# Substitutions in a minibinder against a DUF302 domain-containing protein

The target is the DUF302 domain-containing protein of *Lysobacter pythonis*.

Target sequence: MRAGAAPGAALHSAASRGDVDATVAALRVAFEAKGIRVFAVIDHAGAAREAGLAMPPTKVIVFGNPKGGTPLMLAHPSLALDLPMRVLVRETAPGRAEVLWHAPSDMERGQGLPAGTLDGLKPLGALVRETVDALGR

Starting minibinder sequence: SPSAIELYKNPEKRKFAKDYVAKNRGTLRSDPNKTKEYLKEKFGDKWEEYLLVVFAVFLKAAKQ

Here is the predicted structure of the unmutated complex.
């Protein structure tokens, strides 16, 4: 697809010892404990099943803090396409999951924004990794 | 689905979760799927509500 992968093209990832449901539950708890709003949990496998199709467990958590996100979107309206943050929680093997998300620096590059514009999102990714690592230890 | 904060306000669920975590910390660290299966067996369709409250106790204790 692309000539040579740039260092910032790779997704951040964390392996979980829990399945998709357990991993999503842990993340929801961690976000709520920190006052981070969960806007939606998208169940792709459930939606596929409603359409008569099958796929492995695959969920997306849409989460963020309007106090941080609103000033960013006022300054850069196109960020409303990419905010709030999302993490993908997908099955890697029976009973096992991984969590994937975009680096803030990749989001900056995708929007043509100055480096550091989305530094305020970095603690959210750190919380994701910390939470998943607690399950995956 | 209901929020973990609201579920934690239920004193019976909170007590169950505290007792469970005190006895099963090792399982929660190494095999959270076993906890999920136990809760399904014990509480049926309410298993996810209990899982959220259990994780609320477990993750809070690990960080605070």
């Amino acid at each position: 697809m692309r000539a040579g992968a740039a260092p910032g093209a790779a997704l951040h990832s964390a392996a979980s010892r829990g399945d998709v449901d357990a991993t999503v539950a842990a993340l929801r708890v961690a976000f709520e404990a920190k006052g981070i709003r969960v806007f939606a949990v998208i169940d792709h496998a459930g939606a596929a099943r409603e359409a008569g199709l099958a796929m492995p467990p695959t969920k997306v958590i849409v989460f963020g803090n309007p106090k941080g996100g609103t000033p960013l979107m006022l300054a850069h309206p196109s960020l409303a396409l990419d905010l709030p943050m999302r993490v993908l929680v997908r099955e890697t093997a029976p009973g096992r999951a991984e969590v994937l998300w975009h680096a803030p620096s990749d989001m900056e590059r995708g929007q043509g924004l100055p480096a550091g514009t989305l530094d305020g999102l970095k603690p959210l990714g750190a919380l994701v990794r910390e939470t998943v690592d607690a399950l995956g230890r | 689905s209901p929020s973990a904060i609201e579920l934690y306000k239920n004193p019976e669920k909170r007590k169950f979760a505290k007792d469970y975590v005190a006895k099963n910390r090792g399982t929660l660290r190494s095999d959270p799927n076993k906890t999920k299966e136990y809760l399904k067996e014990k509480f049926g369709d309410k298993w996810e509500e209990y899982l959220l409250v259990v994780f609320a106790v477990f993750l809070k204790a690990a960080k605070q």

All structures and binding changes described here are computational predictions, not experimental observations.

## I5K

The first substitution to consider is I5K, in helix 1 of the binder. It is predicted to leave binding essentially unchanged. The isoleucine lies against target E32 and also forms a backbone hydrogen bond with it. Lysine keeps the hydrogen bond but gives up the packing, while binder S3 gains a hydrogen bond to the same glutamate. The loss and the gain may roughly cancel, and the starting design remains the baseline.

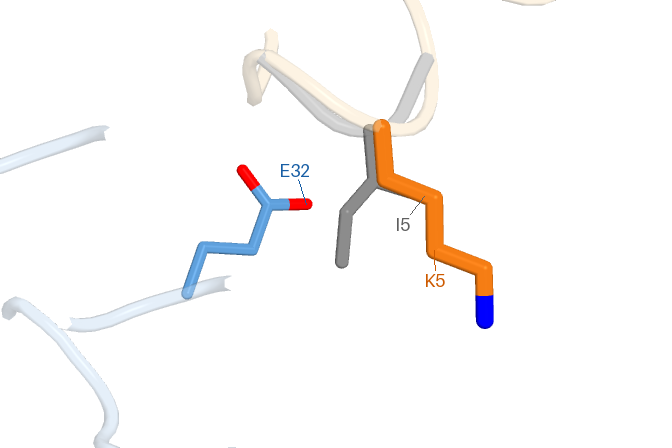
I5K beside target E32, with the old side chain in gray, the new one in orange and the target in blue. The close-ups each come from a single predicted structure, whose polar contacts are dashed; the text goes by what most predictions agree on, which may be fewer bonds.

## N33Y

If N33Y is made in helix 3, binding is expected to be far poorer. Binder N33 rests against target G18 and D19 and hydrogen-bonds to the backbone of target D19 and G95, whereas the mutant cannot be placed reliably on the target. A compact amide suits exposed loop backbone, and a tyrosine ring is probably too large to reproduce that fit.

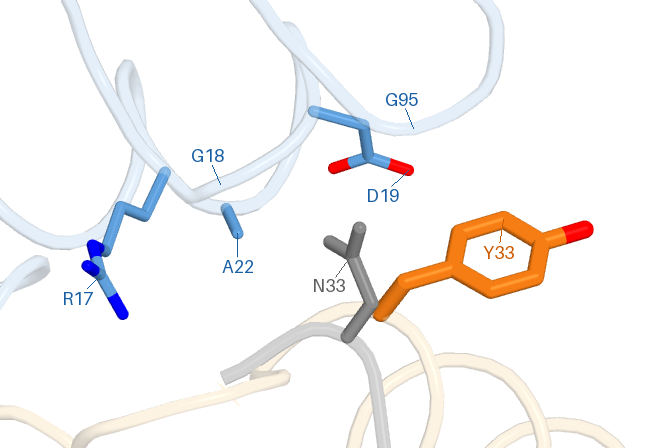
N33Y with target R17, G18, D19, A22 and G95.

## I5L

The affinity of the I5L mutant is estimated to be close to that of the baseline. Leucine only grazes target E32 and A33, in place of the packing and backbone hydrogen bond that isoleucine makes with E32. Binder P2 also loses its backbone hydrogen bond to target R28, and binder L59 its contact with target V29. Since neither lysine nor leucine shifts the prediction much, the side chain at position 5 appears to matter little. The baseline keeps I5.

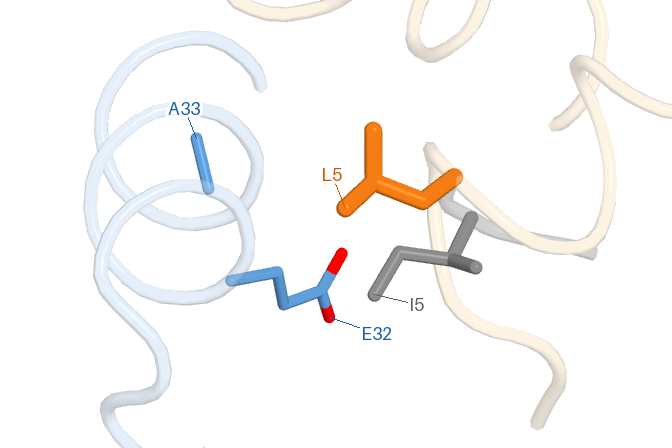
I5L next to target E32 and A33.

## A4D

The next substitution, A4D in helix 1, is predicted to weaken binding. The alanine touches target V29 and makes a backbone hydrogen bond to target E32. With aspartate, no dependable arrangement of the complex emerges. A plausible reason is that a carboxylate is poorly accommodated between a hydrophobic valine and a glutamate of the same charge.

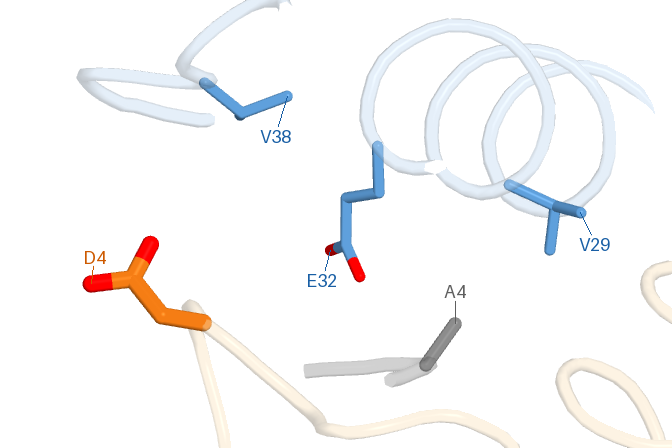
A4D, laid onto the pose of the earlier design, with target V29, E32 and V38.

## K36R

With K36R in helix 3, predicted binding is poorer. Binder K36 lies against target D19 and forms salt bridges with both D19 and D21, but the position of the arginine mutant on the target is uncertain. Arginine preserves the positive charge, so charge alone seems insufficient. The compact ammonium group of lysine may fit the two aspartates better than a broad, flat guanidinium group does.

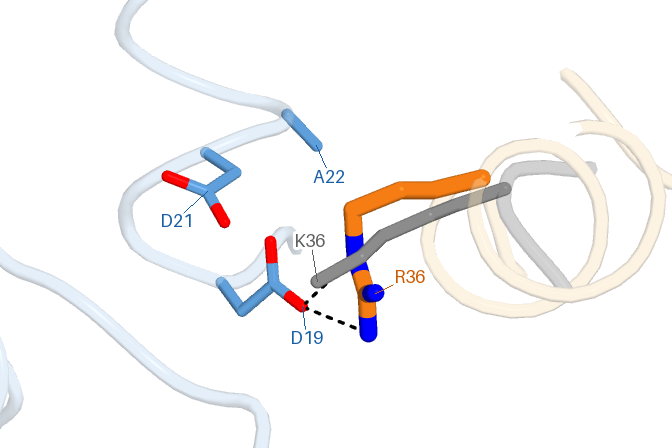
K36R with target D19, D21 and A22.

## L59M

The L59M mutant, altered in helix 4, has a higher estimated affinity than the baseline. Leucine contacts A26 and V29 on the target helix, and methionine retains both while extending to target A30. Binder A56 also comes to rest against target V29. The longer, unbranched and more flexible side chain probably follows this shallow hydrophobic surface more closely. L59M is carried forward into the new baseline.

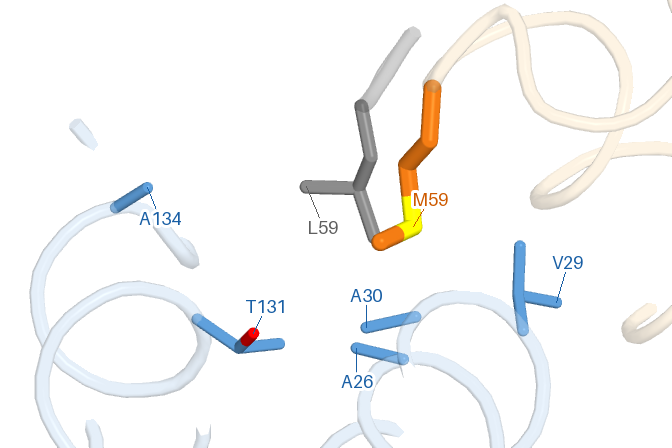
L59M among target A26, V29, A30, T131 and A134.

## L52E

Also in helix 4 is L52E, which is predicted to harm binding severely. In the baseline, binder L52 sits against target A25 and R28, while the mutant has no well-defined bound position. Glutamate might seem a natural partner for the arginine, but it also brings a charge to the nonpolar surface beside A25. Stripping water from that charge and giving up the leucine packing may cost more than an ion pair could return.

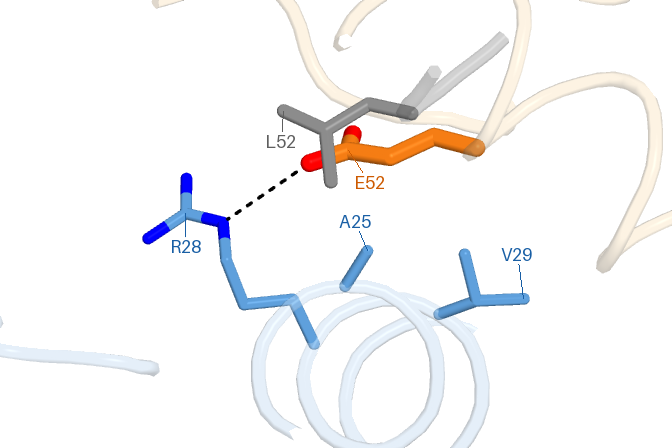
L52E with target A25, R28 and V29.

## K36F

If K36F is introduced, binding is expected to be much weaker. The baseline lysine bridges target D19 and D21 and lies against D21, and without it the complex cannot be modelled with confidence. Phenylalanine offers these carboxylates neither a positive charge nor a hydrogen-bond donor. Together with K36R, the result suggests that the site depends on both the charge and the shape of lysine.

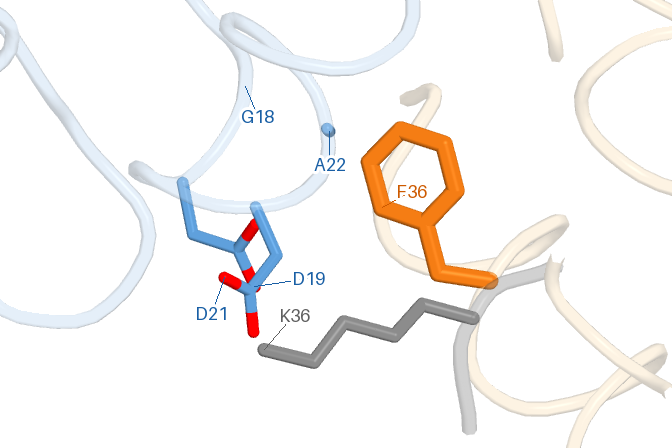
K36F near target G18, D19, D21 and A22.

## A4K

For the A4K mutant, estimated affinity falls far below that of the baseline. Binder A4 makes a backbone hydrogen bond to target E32, and the lysine mutant yields no trustworthy placement to compare with it. Although lysine is complementary in charge to E32, it fares badly, as aspartate does. This points to a position that tolerates added bulk or charge poorly, whatever the sign.

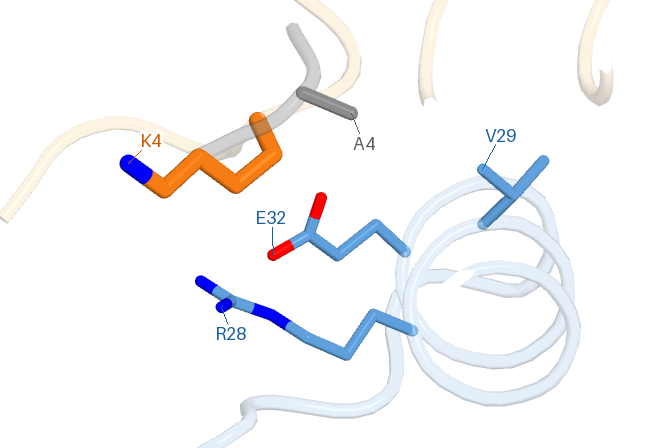
A4K with target R28, V29 and E32.

## F55K

Turning to F55K in helix 4, the prediction is for little change in binding. Binder F55 covers a hydrophobic patch formed by target A22, A25, A26 and L135, whereas lysine makes only glancing contact with A22, A25, V29 and L135. Elsewhere, binder P32 gains packing against target G18, and binder E48 approaches the similarly charged target D21. These contacts do not readily explain why losing the ring is tolerated. The baseline retains F55.

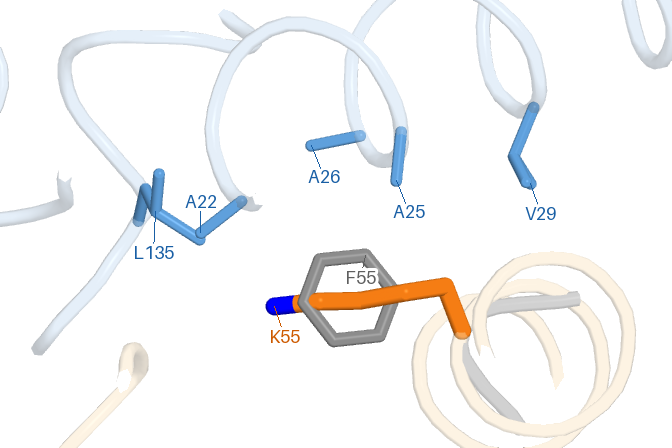
F55K with target A22, A25, A26, V29 and L135.

## L52I

When L52I is made, predicted binding is comparable to that of the baseline. Isoleucine keeps the contact with target A25 but not the one with target R28, and binder E48 again comes close to the negative charge of target D21. An aliphatic side chain of the same size over A25 appears to be enough. With no clear gain, the substitution is not adopted.

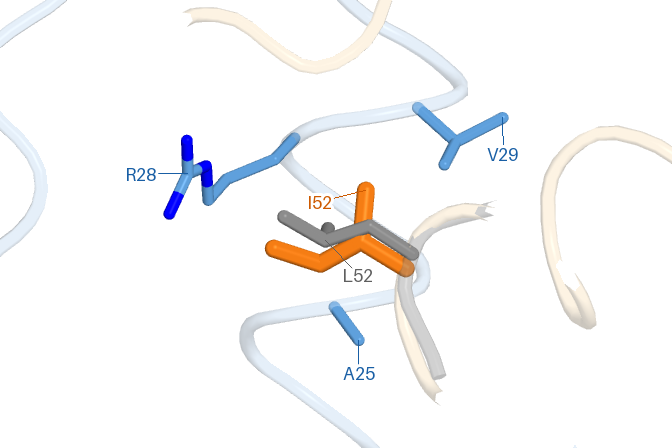
L52I beside target A25, R28 and V29.

## E48K

The affinity of the E48K mutant, changed in helix 4, is estimated to be far lower than that of the baseline. Binder E48 forms a salt bridge with target R28 in the starting design, although it only brushes that residue in the current baseline. Lysine instead places a positive charge near K59 of the target, and binder F55 loses its contact with target A22. Electrostatic repulsion is a likely cause, which would mean that the charge of a residue can matter even when its direct contact is slight.

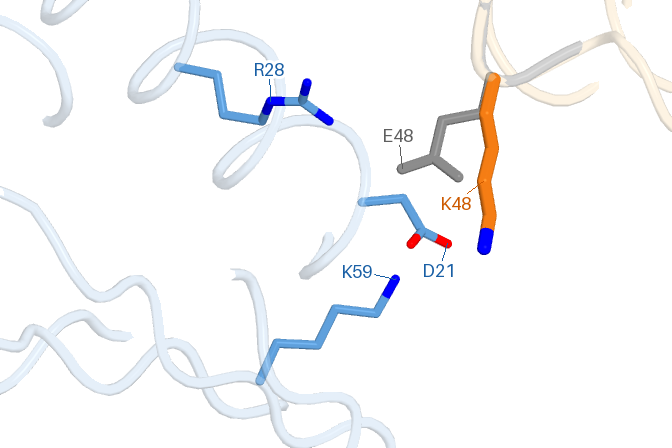
E48K with target D21, R28 and K59.

## L52F

Next comes L52F, which is predicted to reduce binding sharply. Phenylalanine contacts target A25 and R28 just as leucine does, so the differences lie elsewhere: the backbone hydrogen bonds from binder P2 to target R28 and from binder I5 to target E32 both disappear. The larger, rigid ring may disturb the seating of the binder's N-terminal segment. Hydrophobicity alone does not seem to satisfy position 52.

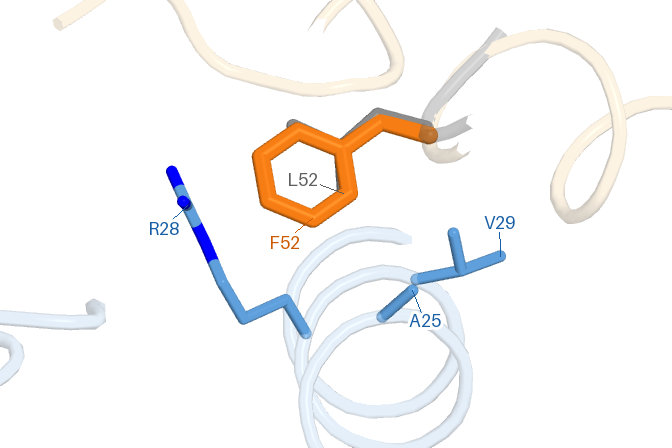
L52F with target A25, R28 and V29.

## F55N

If F55N is made, binding is expected to be far poorer. The phenylalanine spans target A22, A25, A26 and L135, and no reliable bound arrangement is found once asparagine replaces it. The contrast with F55K suggests that reach and nonpolar surface count for more than aromaticity. The methylene chain of lysine may partly cover the patch while its charge stays in solvent, which a short, polar asparagine cannot manage.

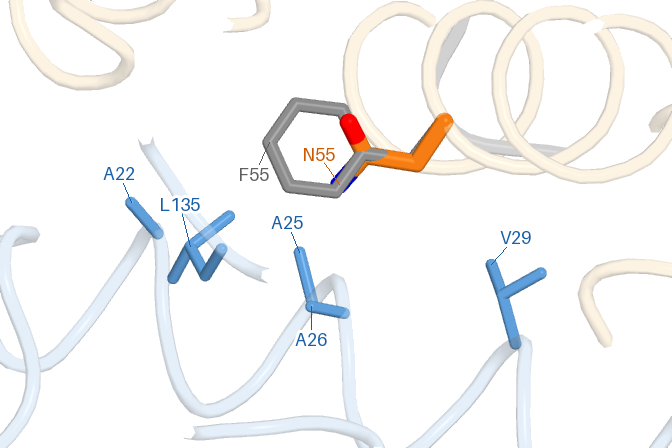
F55N among target A22, A25, A26, V29 and L135.

## A4L

The A4L mutant is estimated to bind more weakly than the baseline. Leucine retains the backbone hydrogen bond to target E32 and adds packing against target V29 and E32. However, binder P2 and I5 lose their backbone hydrogen bonds to target R28 and E32, respectively. The bulkier side chain apparently gains its own contacts at the expense of its neighbours, consistent with limited room at this position.

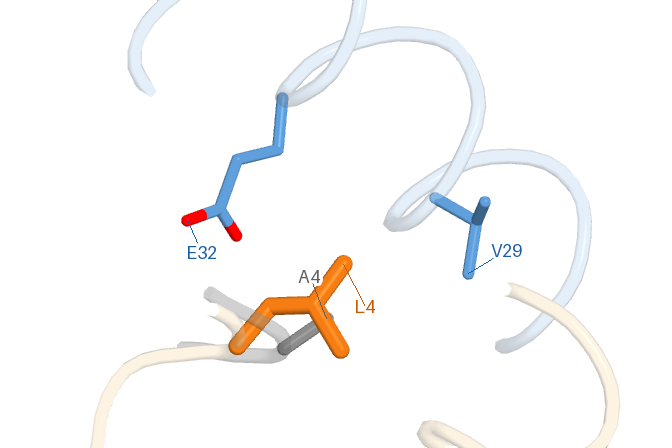
A4L next to target V29 and E32.

## A4S

At the same position, consider A4S. It is predicted to improve binding greatly. Serine keeps the backbone hydrogen bond that alanine makes to target E32 and adds a side-chain hydrogen bond to the same residue. Binder S3 now lies against E32 as well, although binder I5 loses its backbone hydrogen bond there. Unlike aspartate, lysine or leucine, serine supplies a neutral hydrogen-bond donor with almost no extra bulk, which probably accounts for the gain. A4S joins L59M in the baseline.

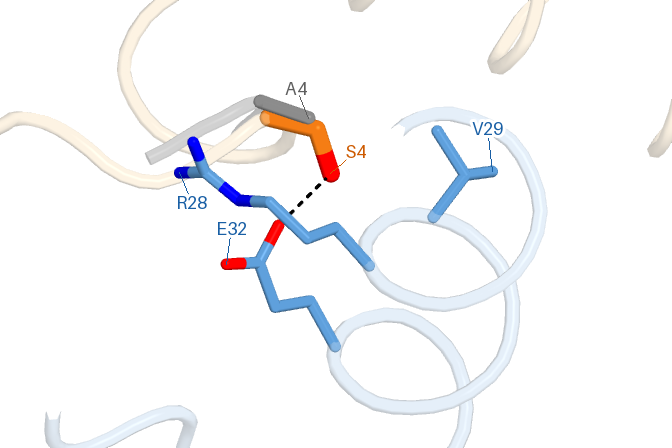
A4S with target R28, V29 and E32.

## L52E in the A4S background

If L52E is made in this new baseline, predicted binding is again far poorer. Here the mutant's contacts can be described: the glutamate trades the leucine packing on target A25 and R28 for a salt bridge with R28 and contact with V29, but it also lies near the negative charge of target E32. Binder S4 gains contact with V29, while binder P2 loses its backbone hydrogen bond to R28, and binder S3 and I5 no longer rest against E32. The salt bridge seems unable to offset the repulsion and the lost packing, and L52 is retained.

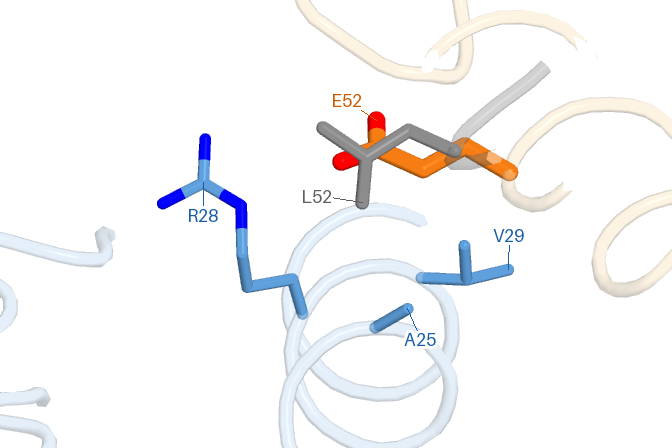
L52E beside target A25, R28 and V29.

## The final design

The best design overall combines A4S and L59M and is predicted to bind far better than the starting minibinder.

Final sequence: SPSSIELYKNPEKRKFAKDYVAKNRGTLRSDPNKTKEYLKEKFGDKWEEYLLVVFAVFMKAAKQ

Its interface is modelled with confidence. Helix 4 lies along the target helix from D21 to A30, the N-terminal residues gather at target R28 and E32, and helix 3 engages the loop around target D19. Near the target's C terminus, binder P32 contacts L135 and G136, while binder R29 lies against R137 and shares a backbone-to-backbone hydrogen bond with it.

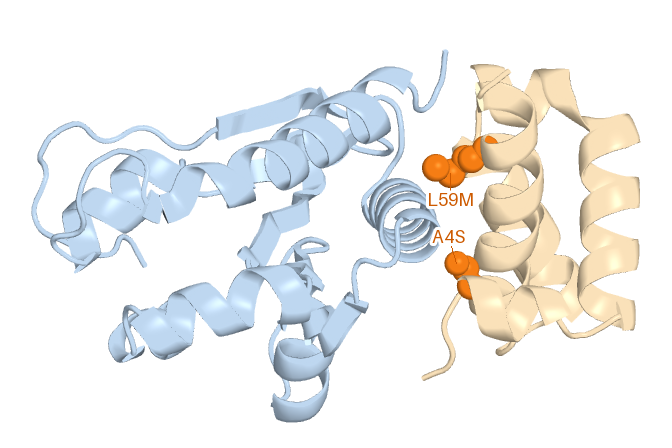
The whole final complex, with the target in pale blue, the binder in pale orange and the side chains changed by A4S and L59M as orange spheres.

## What the target asks of a binder

Along the alanine-rich target helix, the predictions favor nonpolar side chains of suitable shape. Methionine is preferred to leucine at binder position 59, where it reaches target A30. Position 52 accepts leucine or isoleucine over target A25, but neither phenylalanine nor glutamate. Position 55 appears to need a large side chain with nonpolar surface, since phenylalanine and lysine serve and asparagine does not. Binder W47, L51 and A56 also line this face, although their preferences are untested.

At the polar edges, the predictions favor a small, neutral hydrogen-bond donor at binder position 4, with serine engaging target E32. They also favor keeping binder N33 against the loop backbone of target D19 and G95, and binder K36 at target D19 and D21. Position 5 is comparatively permissive. The changes they disfavor are bulk or charge at position 4, an aromatic ring at 33 or 36, even the conservative arginine at 36, and a positive charge at 48 near target K59.